# Designing a minibinder for a cytidine deaminase

The target was cytidine deaminase from the Parcubacteria group.

Target sequence: MTLGINGVLLETATIVELIDRARAARDNSYAPYSHFNVGAAILAGNTKGERMIIGGCNVENAAYGDTICAERTAALKAVSEGFRKFFAYAVVGGFDNSMSKILRRLAQKNYITPCGSCRQVTNEFDANPCLVILARDTGEVLMTTLDRLLPAGFGPRSLGVDATIYHRLATSTNR

Starting minibinder: DDEDDYEYPVELIEEDDDDEPTAVLIQVRRLKRDPDEIRLVIGRYSLEEARELAERFREFIREVERRR

Predicted starting complex, target first:
Amino acid sequence: MTLGINGVLLETATIVELIDRARAARDNSYAPYSHFNVGAAILAGNTKGERMIIGGCNVENAAYGDTICAERTAALKAVSEGFRKFFAYAVVGGFDNSMSKILRRLAQKNYITPCGSCRQVTNEFDANPCLVILARDTGEVLMTTLDRLLPAGFGPRSLGVDATIYHRLATSTNR
Amino acid sequence: DDEDDYEYPVELIEEDDDDEPTAVLIQVRRLKRDPDEIRLVIGRYSLEEARELAERFREFIREVERRR
């Protein structure tokens, strides 16, 4: 079965895989300060039409302003691999076992939404649309669009930049 | 919304994972008037769990037939 919003279609198996890869990435989370582990996985494309799923986890820092969210970790990894067109991403979160069972269950009553900074970073590479998949450990999933989460978002077009041609221009010099 | 048109498709995907097949049940809920939001419930069932569920359905059917 395929599901989609505004012309971006995902097979349900791909949605499941994105969630599974986000959970696998969460297992590597470094969150000793908040005890809240987050994983993300991005379906991204390159200029050759190849697609890849790239996972990332949150990485906290004692200087809290240097903390990097799971979505941003995945986005930067994807770009460094040459994948700059984001079609969809999944996010999962939860407290680790050092937190009470009650708190861990309460955290699963809400979807983990990307923070404003993470939405801005992923918006830079939006395939237009980019699907956002928010998954609870309960099996409940909300799928929406990045535009819905960051309406009138600041992006390359806000500065008169056509990012769709950038890769070709920046890499076409051969050397 | 009480007046919404919902779509409730159901899909079953078999996963061959390591030693034992699992079933992934995907239930989709979609408001026809809100095309920008899709809700899913994804459940995983081992063979043992699937067998138990099937037996509960058989038991329900037998009980209903007994009342006829």
């Amino acid at each position: 079965m395929t599901l989609g919003i505004n012309g971006v279609l995902l097979e349900t198996a791909t949605i499941v895989e994105l969630i599974d890869r986000a959970r696998a990435a969460r297992d590597n989370s470094y969150a000793p300060y908040s005890h809240f582990n987050v994983g993300a996985a991005i379906l991204a494309g390159n200029t050759k039409g190849e697609r890849m799923i790239i996972g990332g986890c949150n990485v906290e820092n004692a200087a809290y302003g240097d903390t990097i969210c799971a979505e941003r970790t995945a986005a930067l990894k994807a770009v460094s691999e040459g994948f700059r067109k984001f079609f969809a991403y999944a996010v999962v979160g939860g407290f680790d076992n050092s937190m009470s069972k009650i708190l861990r269950r309460l955290a699963q009553k809400n979807y983990i939404t990307p923070c404003g900074s993470c939405r801005q970073v992923t918006n830079e590479f939006d395939a237009n649309p980019c699907l956002v998949i928010l998954a609870r450990d309960t099996g409940e999933v909300l799928m929406t669009t990045l535009d819905r989460l960051l309406p009138a978002g600041f992006g390359p077009r806000s500065l008169g930049v056509d990012a769709t041609i950038y890769h070709r221009l920046a890499t076409s010099t051969n050397r | 919304d009480d007046e919404d048109d919902y779509e409730y498709p159901v899909e079953l995907i078999e996963e061959d994972d390591d030693d034992e097949p699992t079933a992934v049940l995907i239930q989709v809920r979609r408001l026809k008037r809100d095309p920008d939001e899709i809700r899913l419930v994804i459940g995983r069932y081992s063979l043992e769990e699937a067998r138990e569920l099937a037996e509960r359905f058989r038991e329900f059917i037998r009980e209903v037939e007994r009342r006829r």

Nothing here was measured in a lab: every structure and every effect on binding is a computed prediction.

## The third strand and its neighboring loop

Round 1 combined E11Y, E37I and L40A. The binder's Glu11 had hydrogen-bonded to the target's Thr12 and Met1 backbone, while Glu37 rested on target Leu142. Binder Leu40 had packed against target Leu3 and Val141, pairing backbones with the latter. These mutations were predicted to lower binding sharply, and no reliable bound structure emerged. Alanine may have left a hydrophobic gap, though any of the three could have been responsible. The starting design remained the parent sequence.

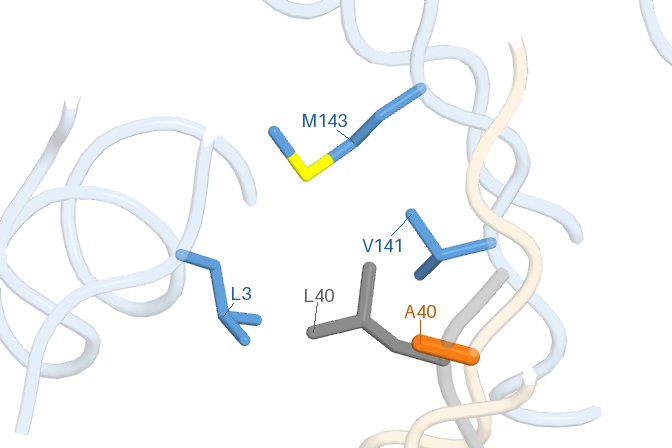
L40A beside Leu3, Val141 and Met143, with the old side chain gray, the new one orange and target residues blue. Each close-up shows one of several predicted models, with close polar atoms joined by dashes; a bond that most other predictions lack is treated as absent in the text.

Round 2 tried D34E, D36Q and R44A. The binder's Asp34 and Arg44 had formed salt bridges with target Arg148 and Asp20, respectively, while its Asp36 touched target Ile5, Asn6 and Thr144. The predicted verdict was a severe impairment, with no dependable pose. Removing one salt bridge while lengthening the acid in the other could have loosened both.

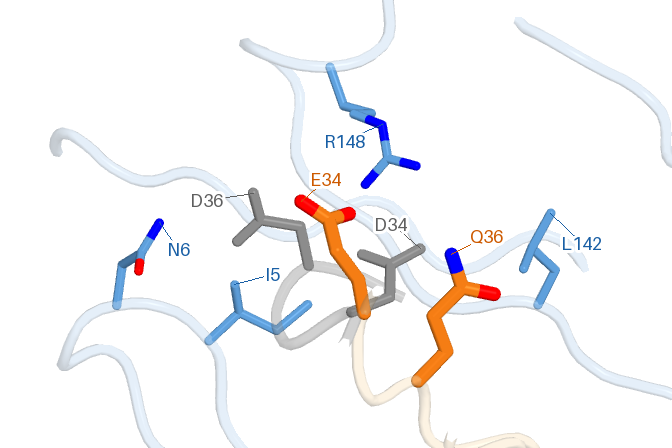
D36Q and D34E, overlaid on the parent's pose, near target Ile5, Asn6, Leu142 and Arg148.

Round 3 paired D36Y with L40K, replacing the binder's loop aspartate beside target Ile5 and Asn6 and its leucine on target Leu3 and Val141. The computed binding outlook was strongly negative, and the binder could not be placed confidently. Lysine probably put a charge into a greasy patch, and tyrosine may have crowded the loop.

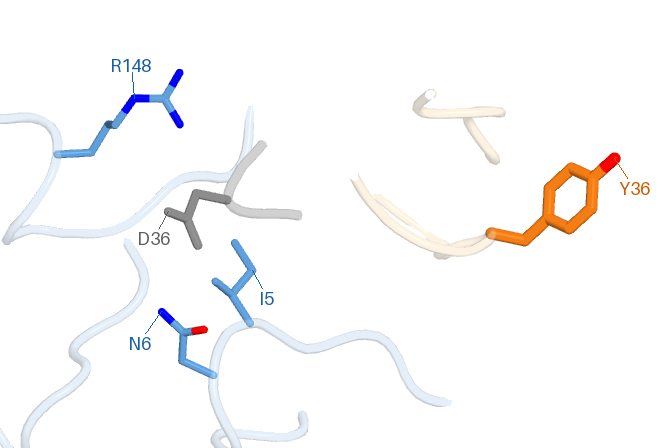
D36Y, overlaid on the parent's pose, near target Ile5, Asn6 and Arg148.

## Hydrophobic contacts across the sheet

Round 4 made E11S, I26A and I38K. Besides Glu11's hydrogen bonds, this involved binder Ile26, which lay on target Thr12 and Val16, and binder Ile38, which packed on target Leu3 and Met143 and paired backbones with Met143. Predicted affinity worsened greatly, leaving no trustworthy pose. Shrinking one isoleucine and replacing the other with a charge plausibly stripped away much of the hydrophobic contact.

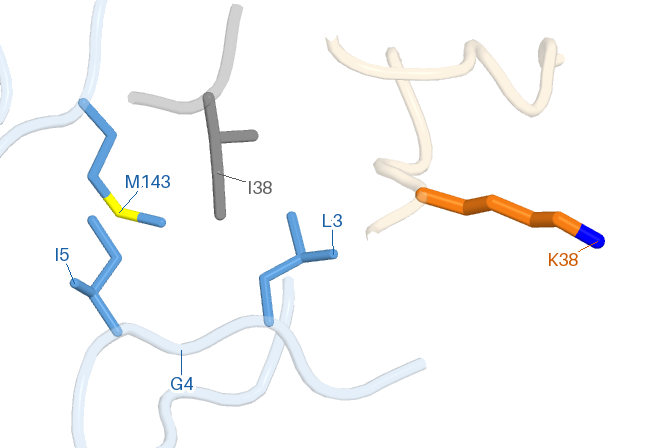
I38K, overlaid on the parent's pose, near target Leu3, Gly4, Ile5 and Met143.

Round 5 brought I26S and D36Q, altering the binder's contacts with target Thr12 and Val16 and with target Ile5, Asn6 and Thr144. The complex was expected to be far less stable, and its arrangement was uncertain. Serine, like alanine, may have been too small to cover Val16, but D36Q had also appeared in a poorly rated variant before.

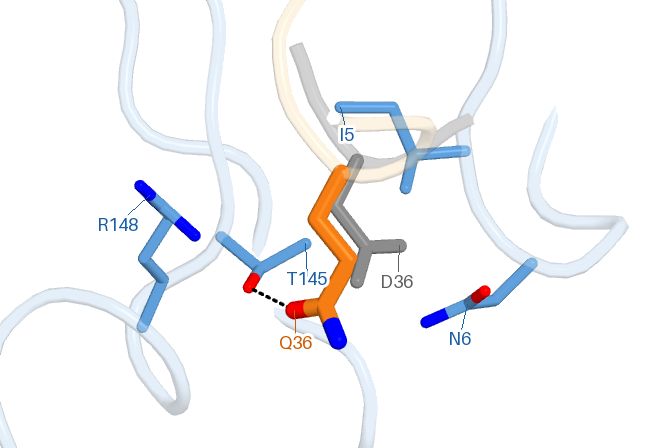
D36Q beside target Ile5, Asn6, Thr145 and Arg148.

Round 6 introduced I42Q and R44L. Binder Ile42 had packed against target Val16 and Val141 and paired backbones with Gly139, while binder Arg44 bridged to target Asp20 near the like-charged Arg23. The pair was predicted to weaken binding greatly, and no convincing complex formed. A polar group between two valines and the loss of a salt bridge were both plausible costs.

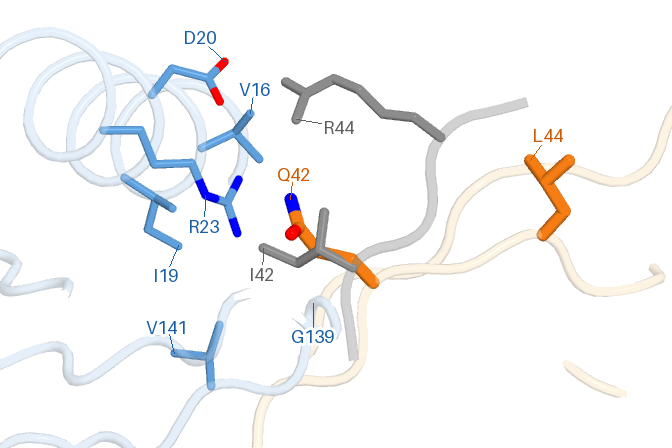
I42Q and R44L among target Val16, Ile19, Asp20, Arg23, Gly139 and Val141.

Round 7 tested I13V, E37L and L40V, at binder positions that had touched target Ala13, Leu142, and the Leu3 and Val141 patch, respectively. A major impairment was the computed result, again without a reliable pose. All three replacements were hydrophobic, which suggested that greasiness alone was not enough: the shorter valines may have fallen short of their partners.

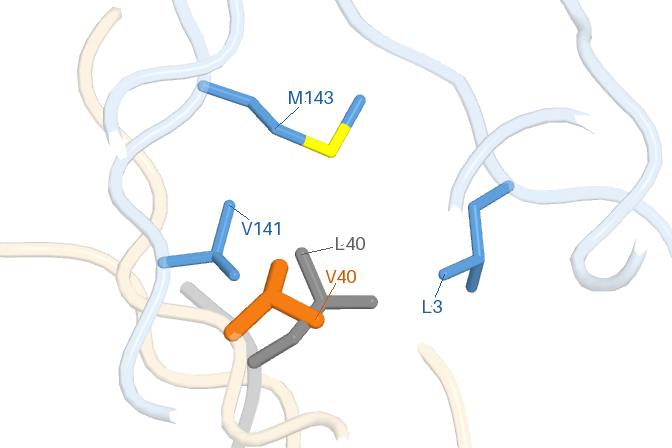
L40V beside target Leu3, Val141 and Met143.

## Around the target's N-terminus

Round 8 combined E11D, I13Q and R30Q. The binder's Glu11 had engaged target Met1 and Thr12, its Ile13 lay on target Ala13, and its Arg30 hydrogen-bonded to the backbone of target Gly4. The predicted outlook was negative, though less so than in earlier rounds, and the pose was uncertain. Glutamine may have been a poor match for Ala13's methyl group.

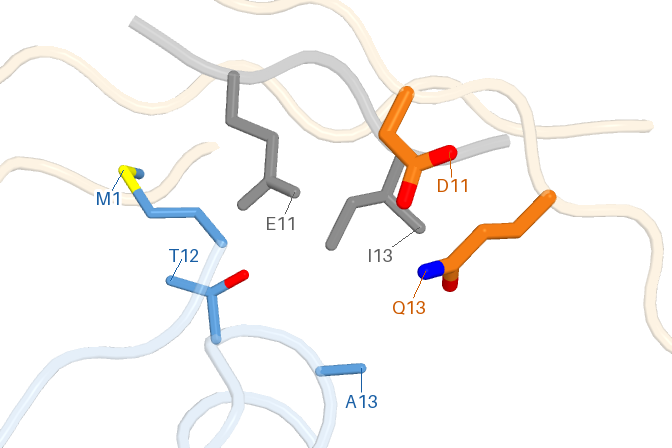
E11D and I13Q, overlaid on the parent's pose, near target Met1, Thr12 and Ala13.

Round 9 joined E11Y and I26A, replacing the binder residues that bridged target Met1 and Thr12 and covered target Thr12 and Val16. Modelled affinity fell steeply, with no credible placement. Disturbing two neighbors of Thr12 at once may have undone that corner of the interface. The parent sequence was still the starting design.

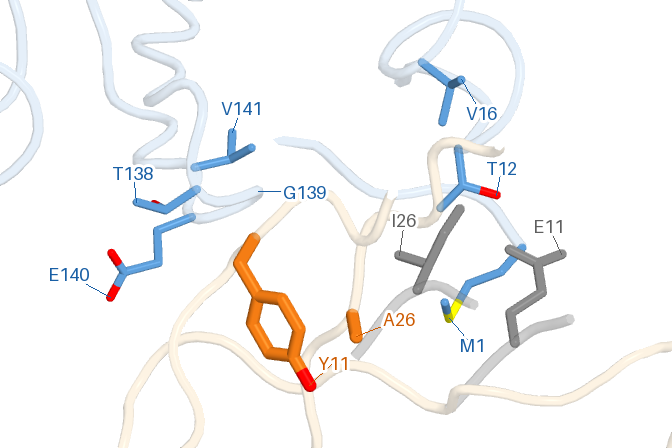
E11Y and I26A, overlaid on the parent's pose, with target Met1, Thr12, Val16 and Thr138 through Val141.

Round 10 tried R30Q and D36G. Binder Arg30 had reached the backbone of target Gly4, while binder Asp36 packed on target Ile5 and hydrogen-bonded to Asn6 and, through its backbone, Thr144. The complex was predicted to be more stable, and both mutations entered the parent sequence. Gln30 made no persistent target contact, and Gly36 kept only the bond to Thr144. The contacts did not explain the gain. Glycine may have let the loop relax in a way that glutamine and tyrosine could not, but its effect was not isolated.

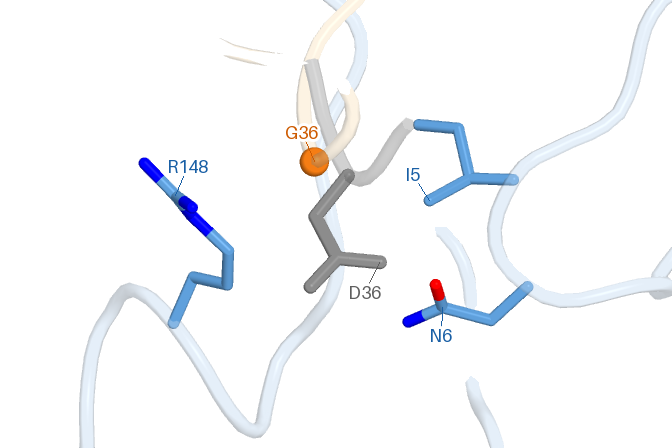
D36G beside target Ile5, Asn6 and Arg148.

## The edge strands and the sheet between them

Round 11 made P9E, L31G and G43R. Binder Pro9 had rested on target Met1, while Leu31 and Gly43 had no lasting contacts. The mutations were predicted to lower binding and were dropped. Glu9 still touched Met1, Gly31 stayed out of contact, and Arg43 hydrogen-bonded to the backbone of target Thr138. However, binder Val24, Ile26 and Ile42 all lost target Val16, and binder Arg44 sat near target Arg23. Lost packing and charge repulsion probably outweighed the new bond.

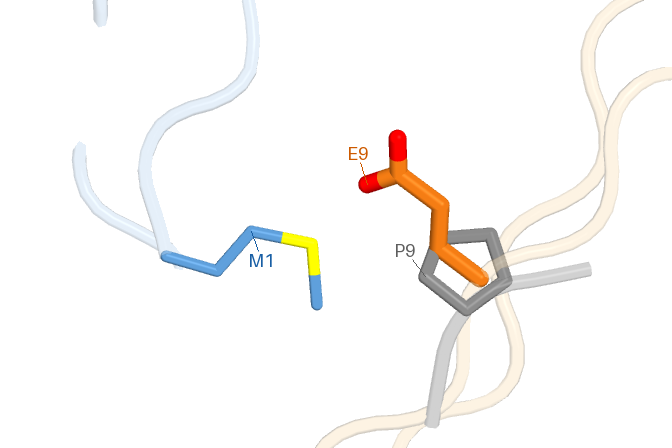
P9E beside target Met1.

Round 12 introduced E11R, V24I and L40F. Binder Glu11 had bonded to target Met1 and Thr12, Val24 had touched target Val16, and Leu40 had met target Leu3 and Val141. The prediction was a heavy impairment, with no settled pose. The charge reversal may have upset the hydrogen bonds, or the larger hydrophobic side chains may not have fitted.

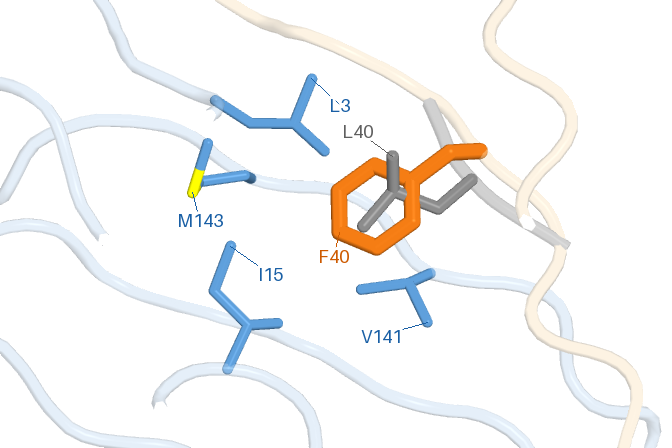
L40F among target Leu3, Ile15, Val141 and Met143.

Round 13 tested P9K, E11K and V28I. All three binder positions had touched target Met1, with Glu11 also bonding to Thr12 and Val28 also packing on Leu3. The modelled outlook was very poor, and no pose could be trusted. Lysine cannot accept hydrogen bonds as glutamate does, which may have mattered here.

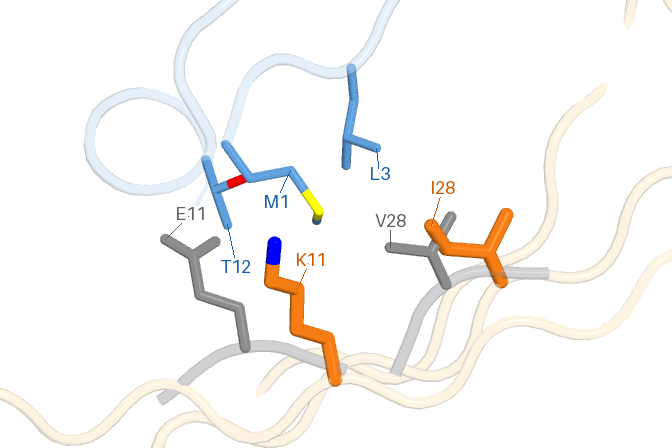
V28I and E11K near target Met1, Leu3 and Thr12.

Round 14 combined P9G, V41Y and E59A. Binder Pro9 had packed on target Met1, Val41 had only grazed target Gly139, and Glu59, in the binder's helix, had no regular target partner. Predicted affinity improved greatly, and all three joined the parent sequence. Tyr41 now lay against Gly139, and binder Gly36 gained a backbone hydrogen bond to target Arg148. Gly9 only brushed Met1, and Ala59 remained out of contact. Glycine leaves a flat surface that an aromatic ring can cover, making V41Y an appealing explanation, though it was never tried alone.

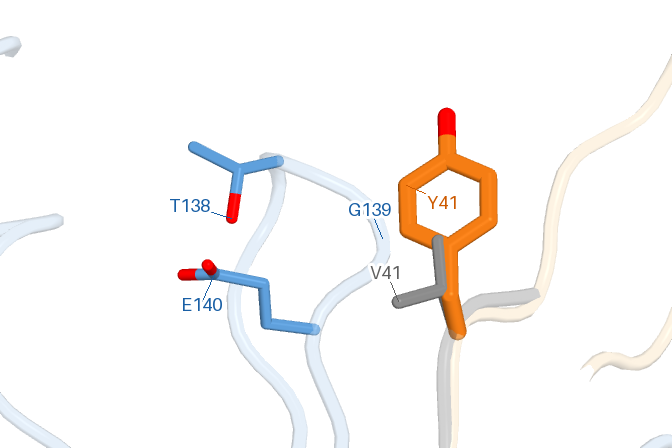
V41Y beside target Thr138, Gly139 and Glu140.

Round 15 brought I13Y, V24M and L40W, enlarging the binder side chains on target Ala13, Val16, and the Leu3 and Val141 patch. The complex was expected to be much less stable and had no dependable structure. The added bulk may have kept the two proteins' strands too far apart to pair.

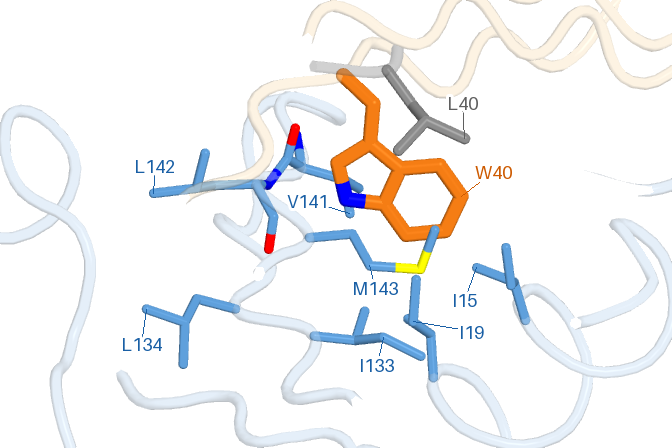
L40W, overlaid on the parent's pose, among target Ile15, Ile19, Ile133, Leu134, Val141, Leu142 and Met143.

Round 16 tried E11V, E37D and L40F, at binder positions contacting target Met1 and Thr12, Leu142, and Leu3 and Val141, respectively. The set was predicted to cut binding drastically, and the pose was unresolved. Valine gave up side-chain hydrogen bonding. Smaller, larger and charged replacements for Leu40 had now all fared badly, hinting at a snug fit, although each came with other mutations.

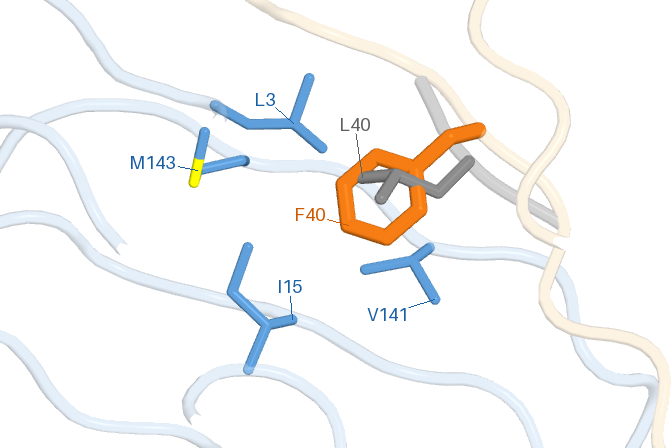
L40F beside target Leu3, Ile15, Val141 and Met143.

## The patch around target Leu3

Round 17 paired E37Q with I38T. Binder Glu37 had rested on target Leu142, and Ile38 had packed against target Leu3, Ile5 and Met143. The computed effect was a large impairment, so the parent sequence stood. Gln37 kept its contact, and Thr38 still paired with and touched Met143, but no longer reached Leu3 or Ile5. Binder Glu7 picked up target Met1, while binder Glu11, Ile13 and Val24 lost their packing on target Met1, Ala13 and Val16. The smaller, more polar threonine probably loosened an anchor and let the sheet shift.

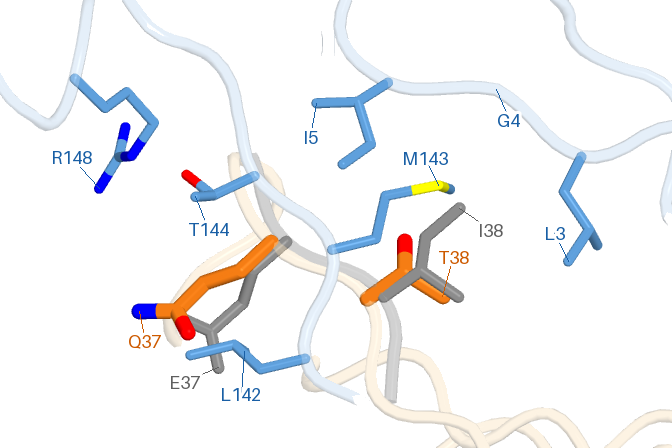
I38T and E37Q among target Leu3, Gly4, Ile5, Leu142, Met143, Thr144 and Arg148.

Round 18 made V10L, E11D and V28W. Binder Val10 had skimmed target Met1, Glu11 had engaged target Met1 and Thr12, and Val28 had packed on target Leu3. The predicted binding outlook was positive, and all three were kept. Trp28 covered both Met1 and Leu3, while Leu10 remained marginal. Asp11 lost the bond to Met1's backbone but kept its packing there and its bond to Thr12. Binder Ile13 also reached Thr12, and binder Gln30 bonded to the backbone of target Gly4. Wider coverage by tryptophan may have driven the gain. E11D and R30Q now sat together in an improved design, casting suspicion on I13Q in round 8.

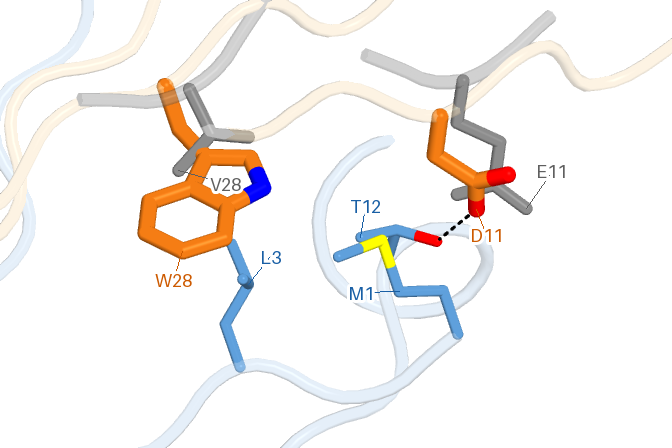
E11D and V28W beside target Met1, Leu3 and Thr12.

## What this target wants from a binder

The best design carried P9G, V10L, E11D, V28W, R30Q, D36G, V41Y and E59A. It was predicted to bind far better than the start, with a confidently modelled interface.

Final sequence: DDEDDYEYGLDLIEEDDDDEPTAVLIQWRQLKRDPGEIRLYIGRYSLEEARELAERFRAFIREVERRR

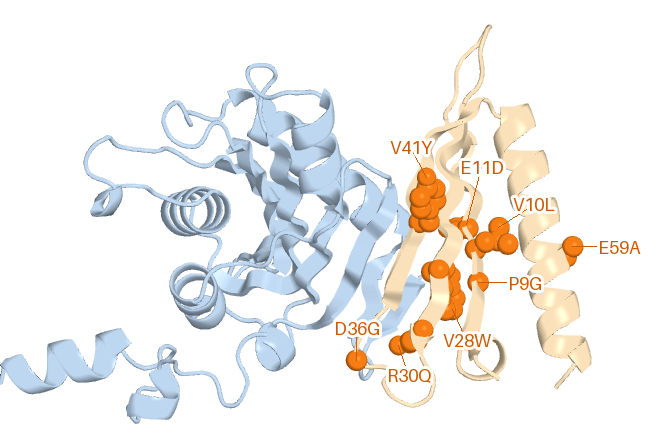
The final complex, with the target pale blue, the binder pale orange and the side chains that differ from the start as orange spheres.

The predictions favored a binder whose third strand paired with the target's backbone, through Ile38, Leu40 and Ile42 opposite target Met143, Val141 and Gly139. Those binder positions appeared to need medium-sized aliphatic side chains. Binder Ile13, Val24 and Ile26 extended the hydrophobic face over target Ala13 and Val16.

Aromatic rings were favored at the margins, with binder Trp28 over target Met1 and Leu3, and Tyr41 lying on target Gly139 and Glu140 and hydrogen-bonding to the Thr138 backbone. The preferred designs had an acid at binder position 11 facing target Thr12 and a glycine at loop position 36. The best also kept salt bridges from binder Asp34 to target Arg148 and from binder Arg44 to target Asp20.

The predictions disfavored polar or charged residues at binder positions 38, 40 and 42, any resizing of Leu40, small residues at 26, positive charge at 11, and changes that pulled the binder off target Val16. Because every round changed several residues, these preferences were inferred from combinations rather than established one position at a time.